# Reading a Nanobody Interface on PqqD

## How the starting design sits

The starting design is a nanobody of 118 residues, and its target is PqqD (coenzyme PQQ synthesis protein D) from Ruminococcus, possibly a single domain of it. Both chains are numbered sequentially. Every structure and every binding result in these notes is computed, not measured at the bench.

Target sequence: MKLSKDFLLHHNGEECLVVSTGNAAFAGLVRTNKTAARILDCLAKGADRAQIIENLTARYDAPREQIAGDVDHILEQLRRIGAIDD

Starting binder sequence: EVQLVESGGGLVQPGGSLRLSCTASGMDSSPNTMGWYRQAPGNQRELAATISDRGIINYADSVKGRFTISRDKNTVYLQMNSLKPEDTAVYYCHLEIDYRGLMEISYWGQGTQVTVSS

This is the structural model for those sequences.
Amino acid sequence: MKLSKDFLLHHNGEECLVVSTGNAAFAGLVRTNKTAARILDCLAKGADRAQIIENLTARYDAPREQIAGDVDHILEQLRRIGAIDD
Amino acid sequence: EVQLVESGGGLVQPGGSLRLSCTASGMDSSPNTMGWYRQAPGNQRELAATISDRGIINYADSVKGRFTISRDKNTVYLQMNSLKPEDTAVYYCHLEIDYRGLMEISYWGQGTQVTVSS
Repeated sequence: MKLSKDFLLHHNGEECLVVSTGNAAFAGLVRTNKTAARILDCLAKGADRAQIIENLTARYDAPREQIAGDVDHILEQLRRIGAIDD
Repeated sequence: EVQLVESGGGLVQPGGSLRLSCTASGMDSSPNTMGWYRQAPGNQRELAATISDRGIINYADSVKGRFTISRDKNTVYLQMNSLKPEDTAVYYCHLEIDYRGLMEISYWGQGTQVTVSS
């Protein structure tokens, strides 16, 4: 899975913004913290679910099940706005 | 898909009143905040009033005591009293949804014109 070319990332210190390029149906704004920004960075390079979870578990001292649940929920919302290409 | 439907704008004389409403559809049960921002010609969009799903309210100083925001589930209302020419703007319904404290997604209505003129 990969971030849609119709969406752009803009890092601003502790936050990441995701904006559409005008070709997406979504006309709102996405804002993330550092943790969710790492999910977005993985998507910008292209990654599967397992690769994203491994990236976060290597950097955060949270239960793997919690990390996986958060990843799945964030990916679900990004798919709903059309931000993910498979 | 999340959609916002606004109504209630119009033309009024100074000192008059208007009531805006906005209904959000396509929402889940995630924590969220609804309200209005306004944009006068040549200006940046600015906060007018917001109310969270838990009842936390914020007003811009310029509208305090004149505007009252209220909420019934996914419908938000803005009662605008003692309207001034300076309140003339396009009023945009805004919804911000929080996902696990990690990500927020903002949605905007199409806007409704409020004009205060004699």

Most of the modelled contact comes from the binder's CDR3. Its backbone exchanges hydrogen bonds with the target's Leu29, Arg31 and Asn33, along and just past a strand. Binder Leu102, Met103, Ile105 and Tyr107 pack on largely nonpolar target surface, including Phe26, Val30 and Ile74. Binder Tyr99 and Arg100 face a target helix, where Arg100 forms a salt bridge with Asp70. Binder Glu96 and Glu104 pair with the target's Arg31, and from CDR1 Asp28 pairs with Arg80. Each round below changes the running best, which at the outset is this design.

## The CDR3 tip and the Asp70 helix

Round 1 makes the neighbouring CDR3 replacements R100Y/G101P. Their effect on binding is predicted to be strongly negative, so the running best stands. Before the change, Arg100 bonds to the backbone of the target's Gly69, pairs with Asp70 and packs on His73, while Gly101 only grazes Asn33. The model finds no dependable placement for the new residues, so contacts cannot explain the drop.

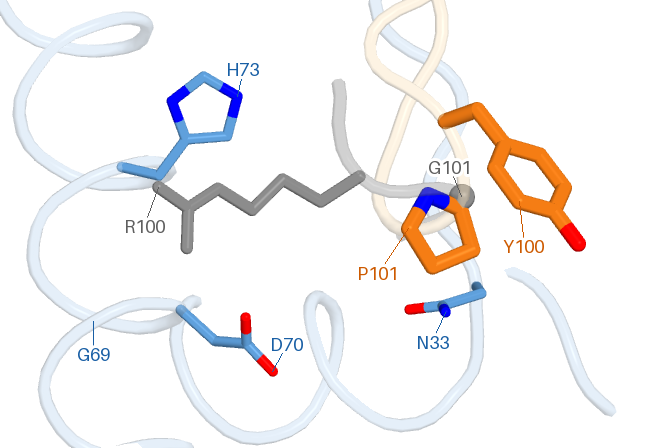
Close-up of R100Y/G101P, with old side chains in gray, new ones in orange and the target's Asn33, Gly69, Asp70 and His73 in blue. These views use one predicted model apiece and draw its polar contacts as dashes; only those that persist from model to model count as bonds in the text.

Round 2 combines Y99F/L102H/Y107F, all in CDR3. As far as binding the target goes, the set is predicted to be highly detrimental, and it is dropped. Tyr99 had packed on the target's His73 and Gln77 and bonded to Gln77; Leu102 had packed on Thr35, Asp70 and Ile74; Tyr107 had covered Phe26. Again the new side chains have no reliable modelled position, and the three effects cannot be separated.

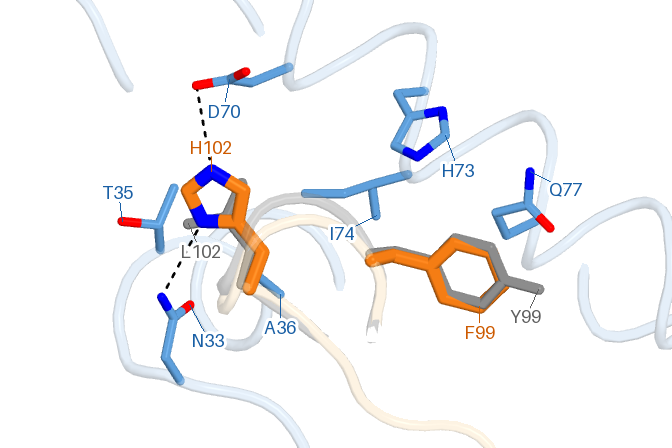
Close-up of L102H and Y99F, with the target's Asn33, Thr35, Ala36, Asp70, His73, Ile74 and Gln77.

Round 3 carries L102W/S106Y/Y107F. This form of the binder is predicted to grip the target less tightly, and the running best is kept. Trp102 keeps the backbone bond to the target's Asn33 and spreads its packing onto Asn33 and Ala36. Tyr106 adds packing on Leu29, and Phe107 reaches Ile81 as well as Phe26. Elsewhere, binder Glu96 loses its salt bridge with Arg31. Most of these changes look like gains, so the contacts do not account for the result.

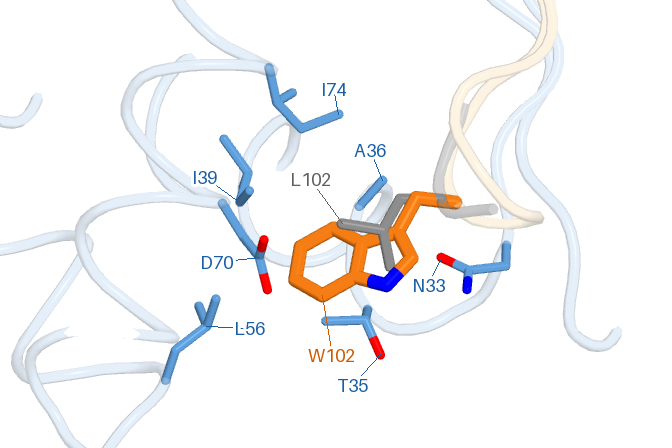
Close-up of L102W, with the target's Asn33, Thr35, Ala36, Ile39, Leu56, Asp70 and Ile74.

Round 4 joins D28E in CDR1 to two CDR3 replacements, giving D28E/L102Y/Y107K. With this set, the predicted affinity of the binder falls a long way, and nothing is carried forward. The parent's Asp28 pairs with the target's Arg80, Leu102 packs beside Ile74, and Tyr107 covers Phe26. No trustworthy pose emerges for the replacements, so the cause stays open.

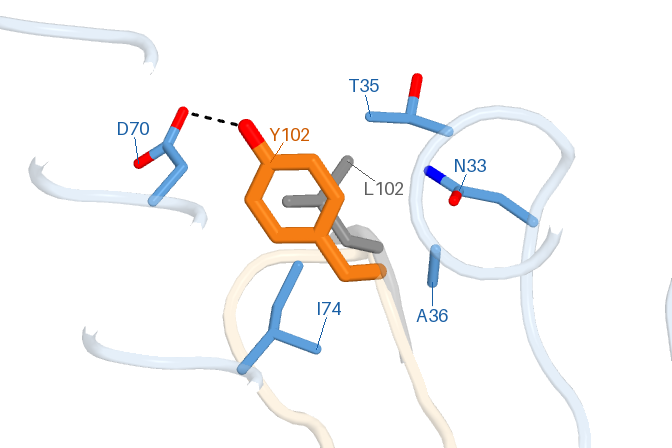
Close-up of L102Y, with the target's Asn33, Thr35, Ala36, Asp70 and Ile74.

Round 5 makes R100Y alone. It is likely a large setback, according to the model, and Arg100 stays. Tyr100 still packs on the target's His73, but the bond to Gly69's backbone and the salt bridge with Asp70 are gone. The probable reason is charge: neutral tyrosine cannot replace arginine's pairing with an acidic residue.

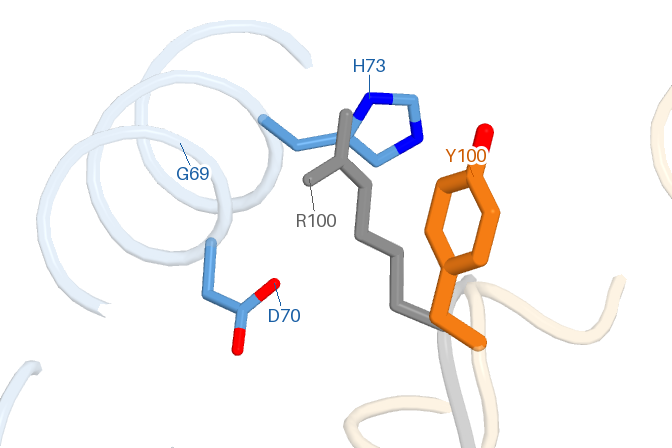
Close-up of R100Y, with the target's Gly69, Asp70 and His73.

## The Asn33 corner and the Phe26 edge

Round 6 makes L102I/Y107G. The sequence containing this pair is predicted to bind the target more tightly, and it becomes the running best. Ile102 keeps the backbone bond to the target's Asn33 and packs on Asn33 and Ile74, giving up Thr35 and Asp70. Gly107 only skims the surface near Phe26. At the binder's N-terminus, Glu1 now packs on Gly82, while Val2 packs on Phe26 and forms a backbone bond with Arg80. There are losses too: Glu96 no longer pairs with Arg31, and Tyr99 leaves Gln77. Perhaps glycine, lacking a side chain, leaves room for Val2 at Phe26, but the pair is not separated.

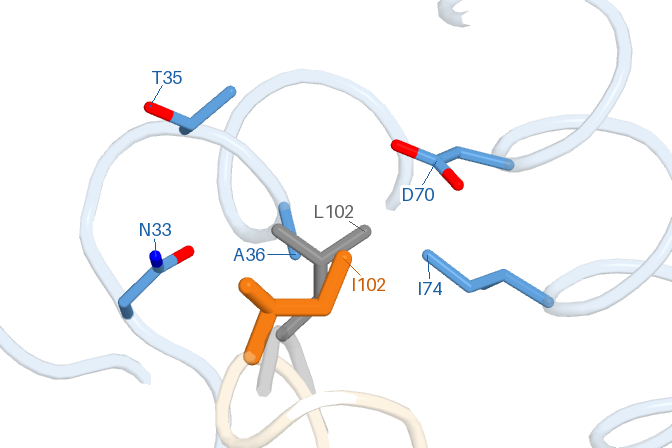
Close-up of L102I, with the target's Asn33, Thr35, Ala36, Asp70 and Ile74.

Round 7 makes S30T/Y99H, one replacement in each of CDR1 and CDR3. The effect on binding is predicted to be strongly negative, so both are discarded. In the running best, Tyr99 now bonds to the target's Asp70 and packs on Asp70, His73 and Ile74. His99 keeps the bond but loses the packing on Asp70. Thr30 retains Ser30's bond to Gln77 and packs on it too. Elsewhere, the backbone bond from Gly26 to Arg80 disappears, as does Asp28's bond to Gln77. Histidine's smaller ring may fill this site less well than tyrosine.

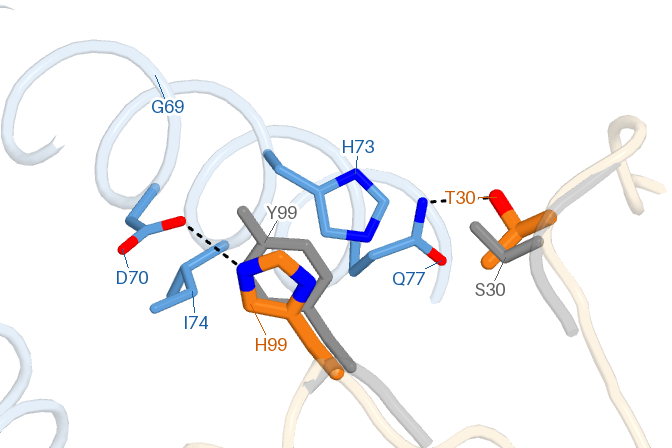
Close-up of Y99H and S30T, with the target's Gly69, Asp70, His73, Ile74 and Gln77.

Round 8 makes S30D/S106L. As far as binding the target goes, the pair is predicted to be beneficial, and it is carried forward. Asp30 has no steady contact, so Ser30's bond to the target's Gln77 is lost. Leu106 keeps both the backbone bond to Leu29 and the packing on it. Trp108 gains packing on Gly28, while Glu1 leaves Gly82. A nonpolar side chain plausibly suits Leu29 better than serine, though the Asp30 contribution is unknown.

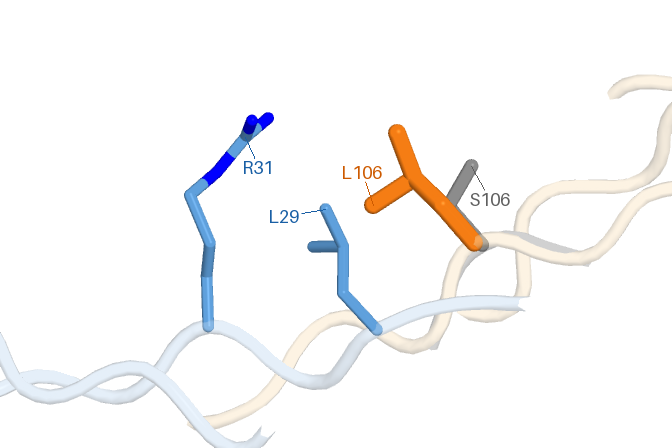
Close-up of S106L, with the target's Leu29 and Arg31.

Round 9 makes a single replacement, I102M. This form of the binder is predicted to grip the target more tightly, and Met102 joins the running best. The backbone bond to the target's Asn33 persists, and packing now covers Thr35 and Asp70 as well as Asn33 and Ile74. Nearby, Met103 trades Thr32 for Leu78, and Trp108 adds Leu29. Methionine's longer, flexible side chain probably reaches more of this surface than isoleucine can.

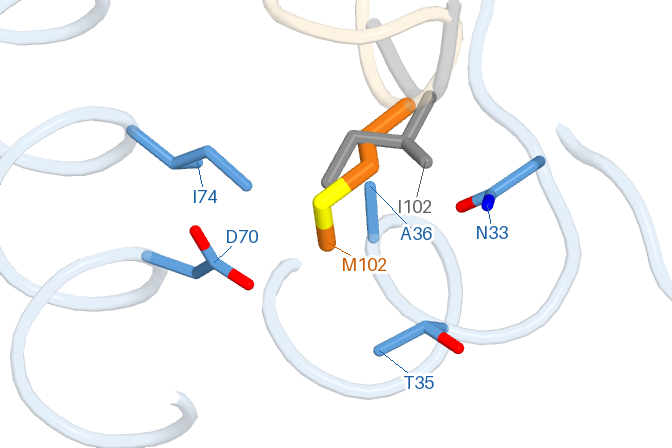
Close-up of I102M, with the target's Asn33, Thr35, Ala36, Asp70 and Ile74.

## CDR1 at Arg80 and CDR3 along the strand

Round 10 makes G26W/Y99T. With this pair, the predicted affinity of the binder falls a long way, and the running best is unchanged. Trp26 packs on the target's Gln77 and Arg80 but gives up Gly26's backbone bond to Arg80. Thr99 touches only Ile74, losing Asp70 and His73. Asp30 gains bonds to His73 and Gln77, without rescuing the prediction. Threonine is small and has no ring, which may leave the site of Tyr99 poorly filled.

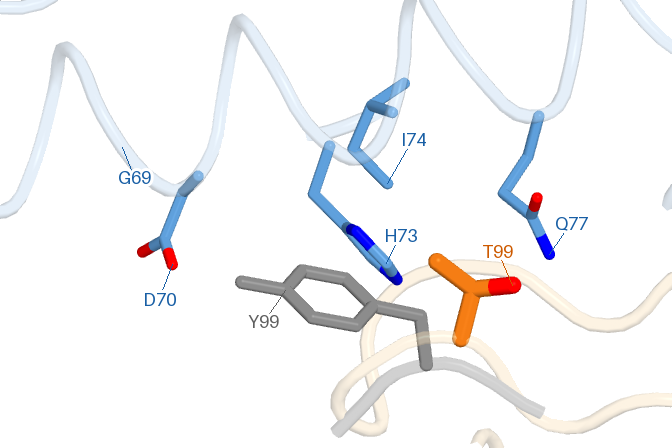
Close-up of Y99T, with the target's Gly69, Asp70, His73, Ile74 and Gln77.

Round 11 makes D28Y/E104T/L106F. The set is likely an improvement, by the model's estimate, and all of it is carried forward. Asp28 had paired with the target's Arg80 but sat close to Glu76, a like charge. Tyr28 instead packs on His73, Glu76, Gln77 and Arg80. Thr104 keeps the backbone bond to Arg31 and loses the salt bridge; Phe106 keeps Leu106's contacts with Leu29 and Arg31. CDR1 also gains a backbone bond from Met27 to Arg80 and a bond from Ser29 to Gln77. Removing the negative charge beside Glu76 may help, but the three replacements are not isolated.

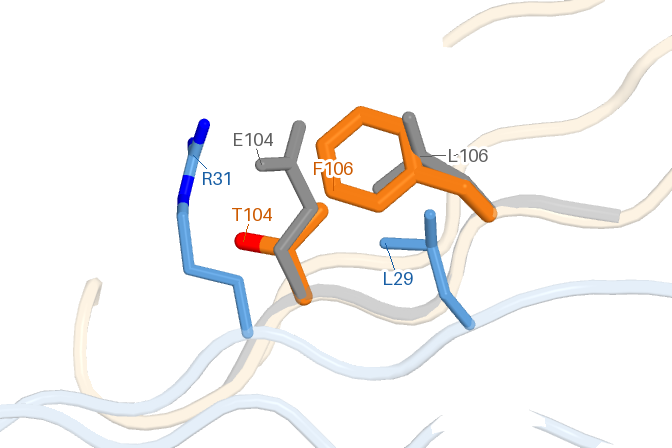
Close-up of L106F and E104T, with the target's Leu29 and Arg31.

Round 12 makes Y99R/F106L. The sequence containing this pair is predicted to bind the target more loosely, so Tyr99 and Phe106 remain. Arg99 forms a salt bridge with the target's Asp70 and packs on His73, but loses Ile74. Leu106 still holds Leu29, without the packing on Arg31, and Tyr28 no longer packs on Arg80. The new charge pair apparently does not make up for the losses, whichever replacement matters more.

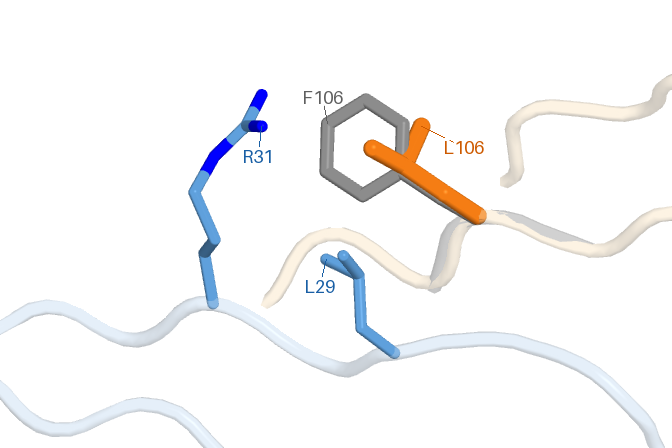
Close-up of F106L, with the target's Leu29 and Arg31.

Round 13 makes M27W/G101Y/M103N. The effect on binding is predicted to be negative, and the set is dropped. Asn103 bonds to the target's Gln77 and packs on Thr32, in place of Met103's packing on Val30, Ile74, Gln77 and Leu78. Trp27 packs on Phe26 and Ile81 but loses Met27's backbone bond to Arg80. Tyr101, like Gly101, merely grazes Asn33. Polar asparagine is probably a poor match for the nonpolar surface under position 103, though the other changes may contribute.

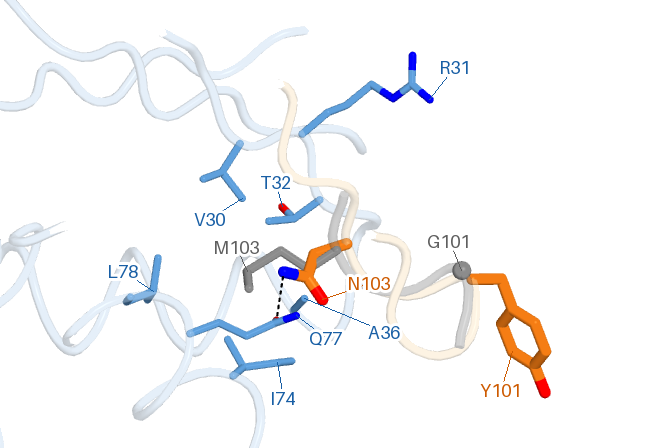
Close-up of M103N and G101Y, with the target's Val30, Arg31, Thr32, Ala36, Ile74, Gln77 and Leu78.

Round 14 makes Y99R/T104S/F106Y. As far as binding the target goes, the set is predicted to be detrimental, and the running best stays. Ser104 preserves the backbone bond to the target's Arg31, and Tyr106 preserves Phe106's contacts. The visible loss is at position 99, where arginine bonds to and packs on His73 but abandons Asp70 and Ile74. That points towards Arg99 without proving it.

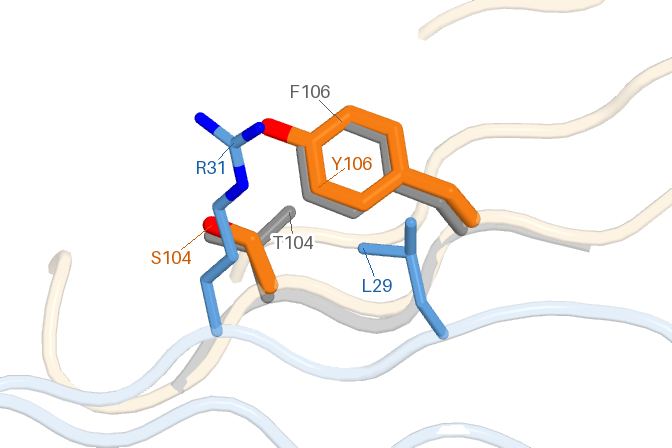
Close-up of F106Y and T104S, with the target's Leu29 and Arg31.

Round 15 makes G26Y/T104S/G107L. This form of the binder is predicted to grip the target less tightly, and none of it is kept. Tyr26 packs on the target's Arg80 but loses Gly26's backbone bond to it. Ser104 again keeps its bond to Arg31. Leu107 packs on Phe26, while Val2 loses its packing on Phe26, Arg80 and Ile81. Leucine's bulk may crowd Val2 out, although Tyr26 could share the blame.

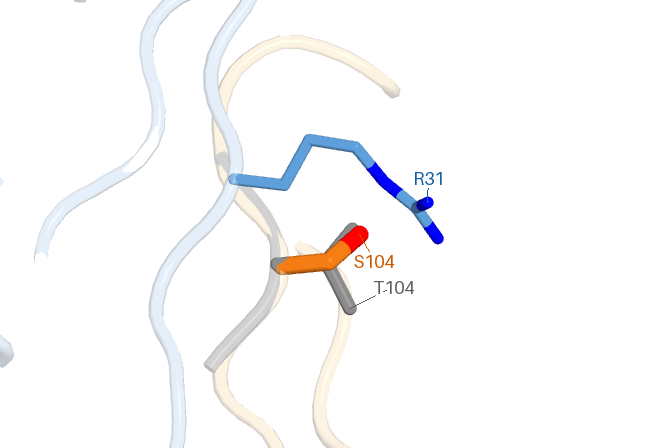
Close-up of T104S, with the target's Arg31.

Round 16 makes Y28D/F106S. With this pair, the predicted affinity of the binder falls, and both are rejected. Asp28 only skims the target's His73, Glu76 and Arg80, where Tyr28 had packed firmly. Ser106 keeps the backbone bond and packing at Leu29 but loses Arg31. The bonds from Met27 to Arg80 and from Ser29 to Gln77 also vanish. Aspartate is smaller than tyrosine and shares Glu76's charge, a likely handicap here.

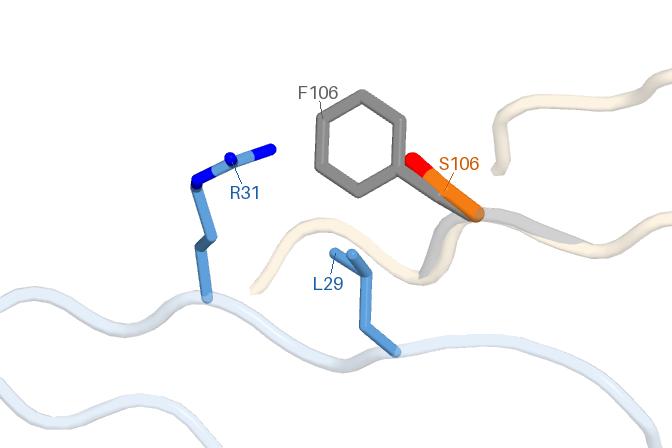
Close-up of F106S, with the target's Leu29 and Arg31.

The overall best is therefore the design from round 11. It differs from the start by D28Y/S30D/L102M/E104T/S106F/Y107G and is predicted to bind far better, though whether it binds in reality is unknown.

Final binder sequence: EVQLVESGGGLVQPGGSLRLSCTASGMYSDPNTMGWYRQAPGNQRELAATISDRGIINYADSVKGRFTISRDKNTVYLQMNSLKPEDTAVYYCHLEIDYRGMMTIFGWGQGTQVTVSS

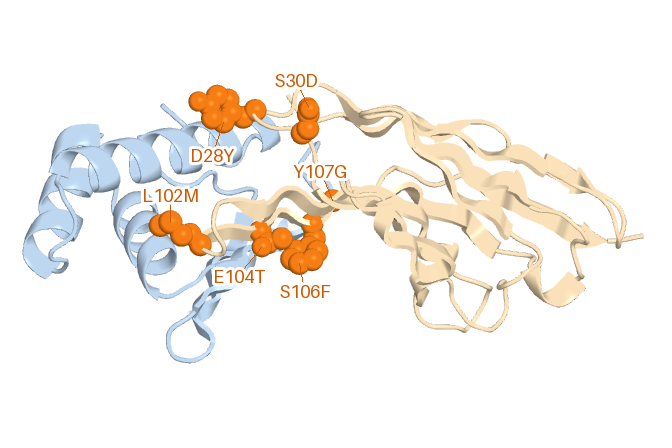
The whole final complex, with the target in pale blue, the binder in pale orange and the side chains that differ from the start as orange spheres.

## What this target wants from a binder

The clearest lesson is at position 100. The predictions favor an arginine facing the target's Asp70, and replacing it with tyrosine alone is costly. Position 102 favors a flexible, nonpolar side chain: methionine beats isoleucine in a direct comparison, while histidine, tryptophan and tyrosine appear only in sets that fare worse.

Position 99 favors tyrosine, which offers both a ring and a polar group to Asp70, His73 and Ile74. Phenylalanine, histidine, threonine and arginine all accompany losses, though never alone. Position 103 seems to want a nonpolar residue against Val30, Ile74 and Leu78; asparagine is the only alternative seen, and it comes with other changes.

Along the strand, position 106 favors nonpolar leucine or phenylalanine over Leu29, while serine and tyrosine appear in weaker sets. Position 104 contributes its backbone bond to Arg31, and threonine is tolerated without the salt bridge. Position 107 appears best as glycine, with larger residues a risk near Phe26 and Val2.

In CDR1, position 28 favors tyrosine across His73, Gln77 and Arg80, and acidic residues near Glu76 are best avoided. Gly26 looks worth keeping for its backbone bond to Arg80, since both bulky replacements there accompany losses. Most of these preferences rest on replacements made together, so they are best treated as hypotheses to separate one at a time.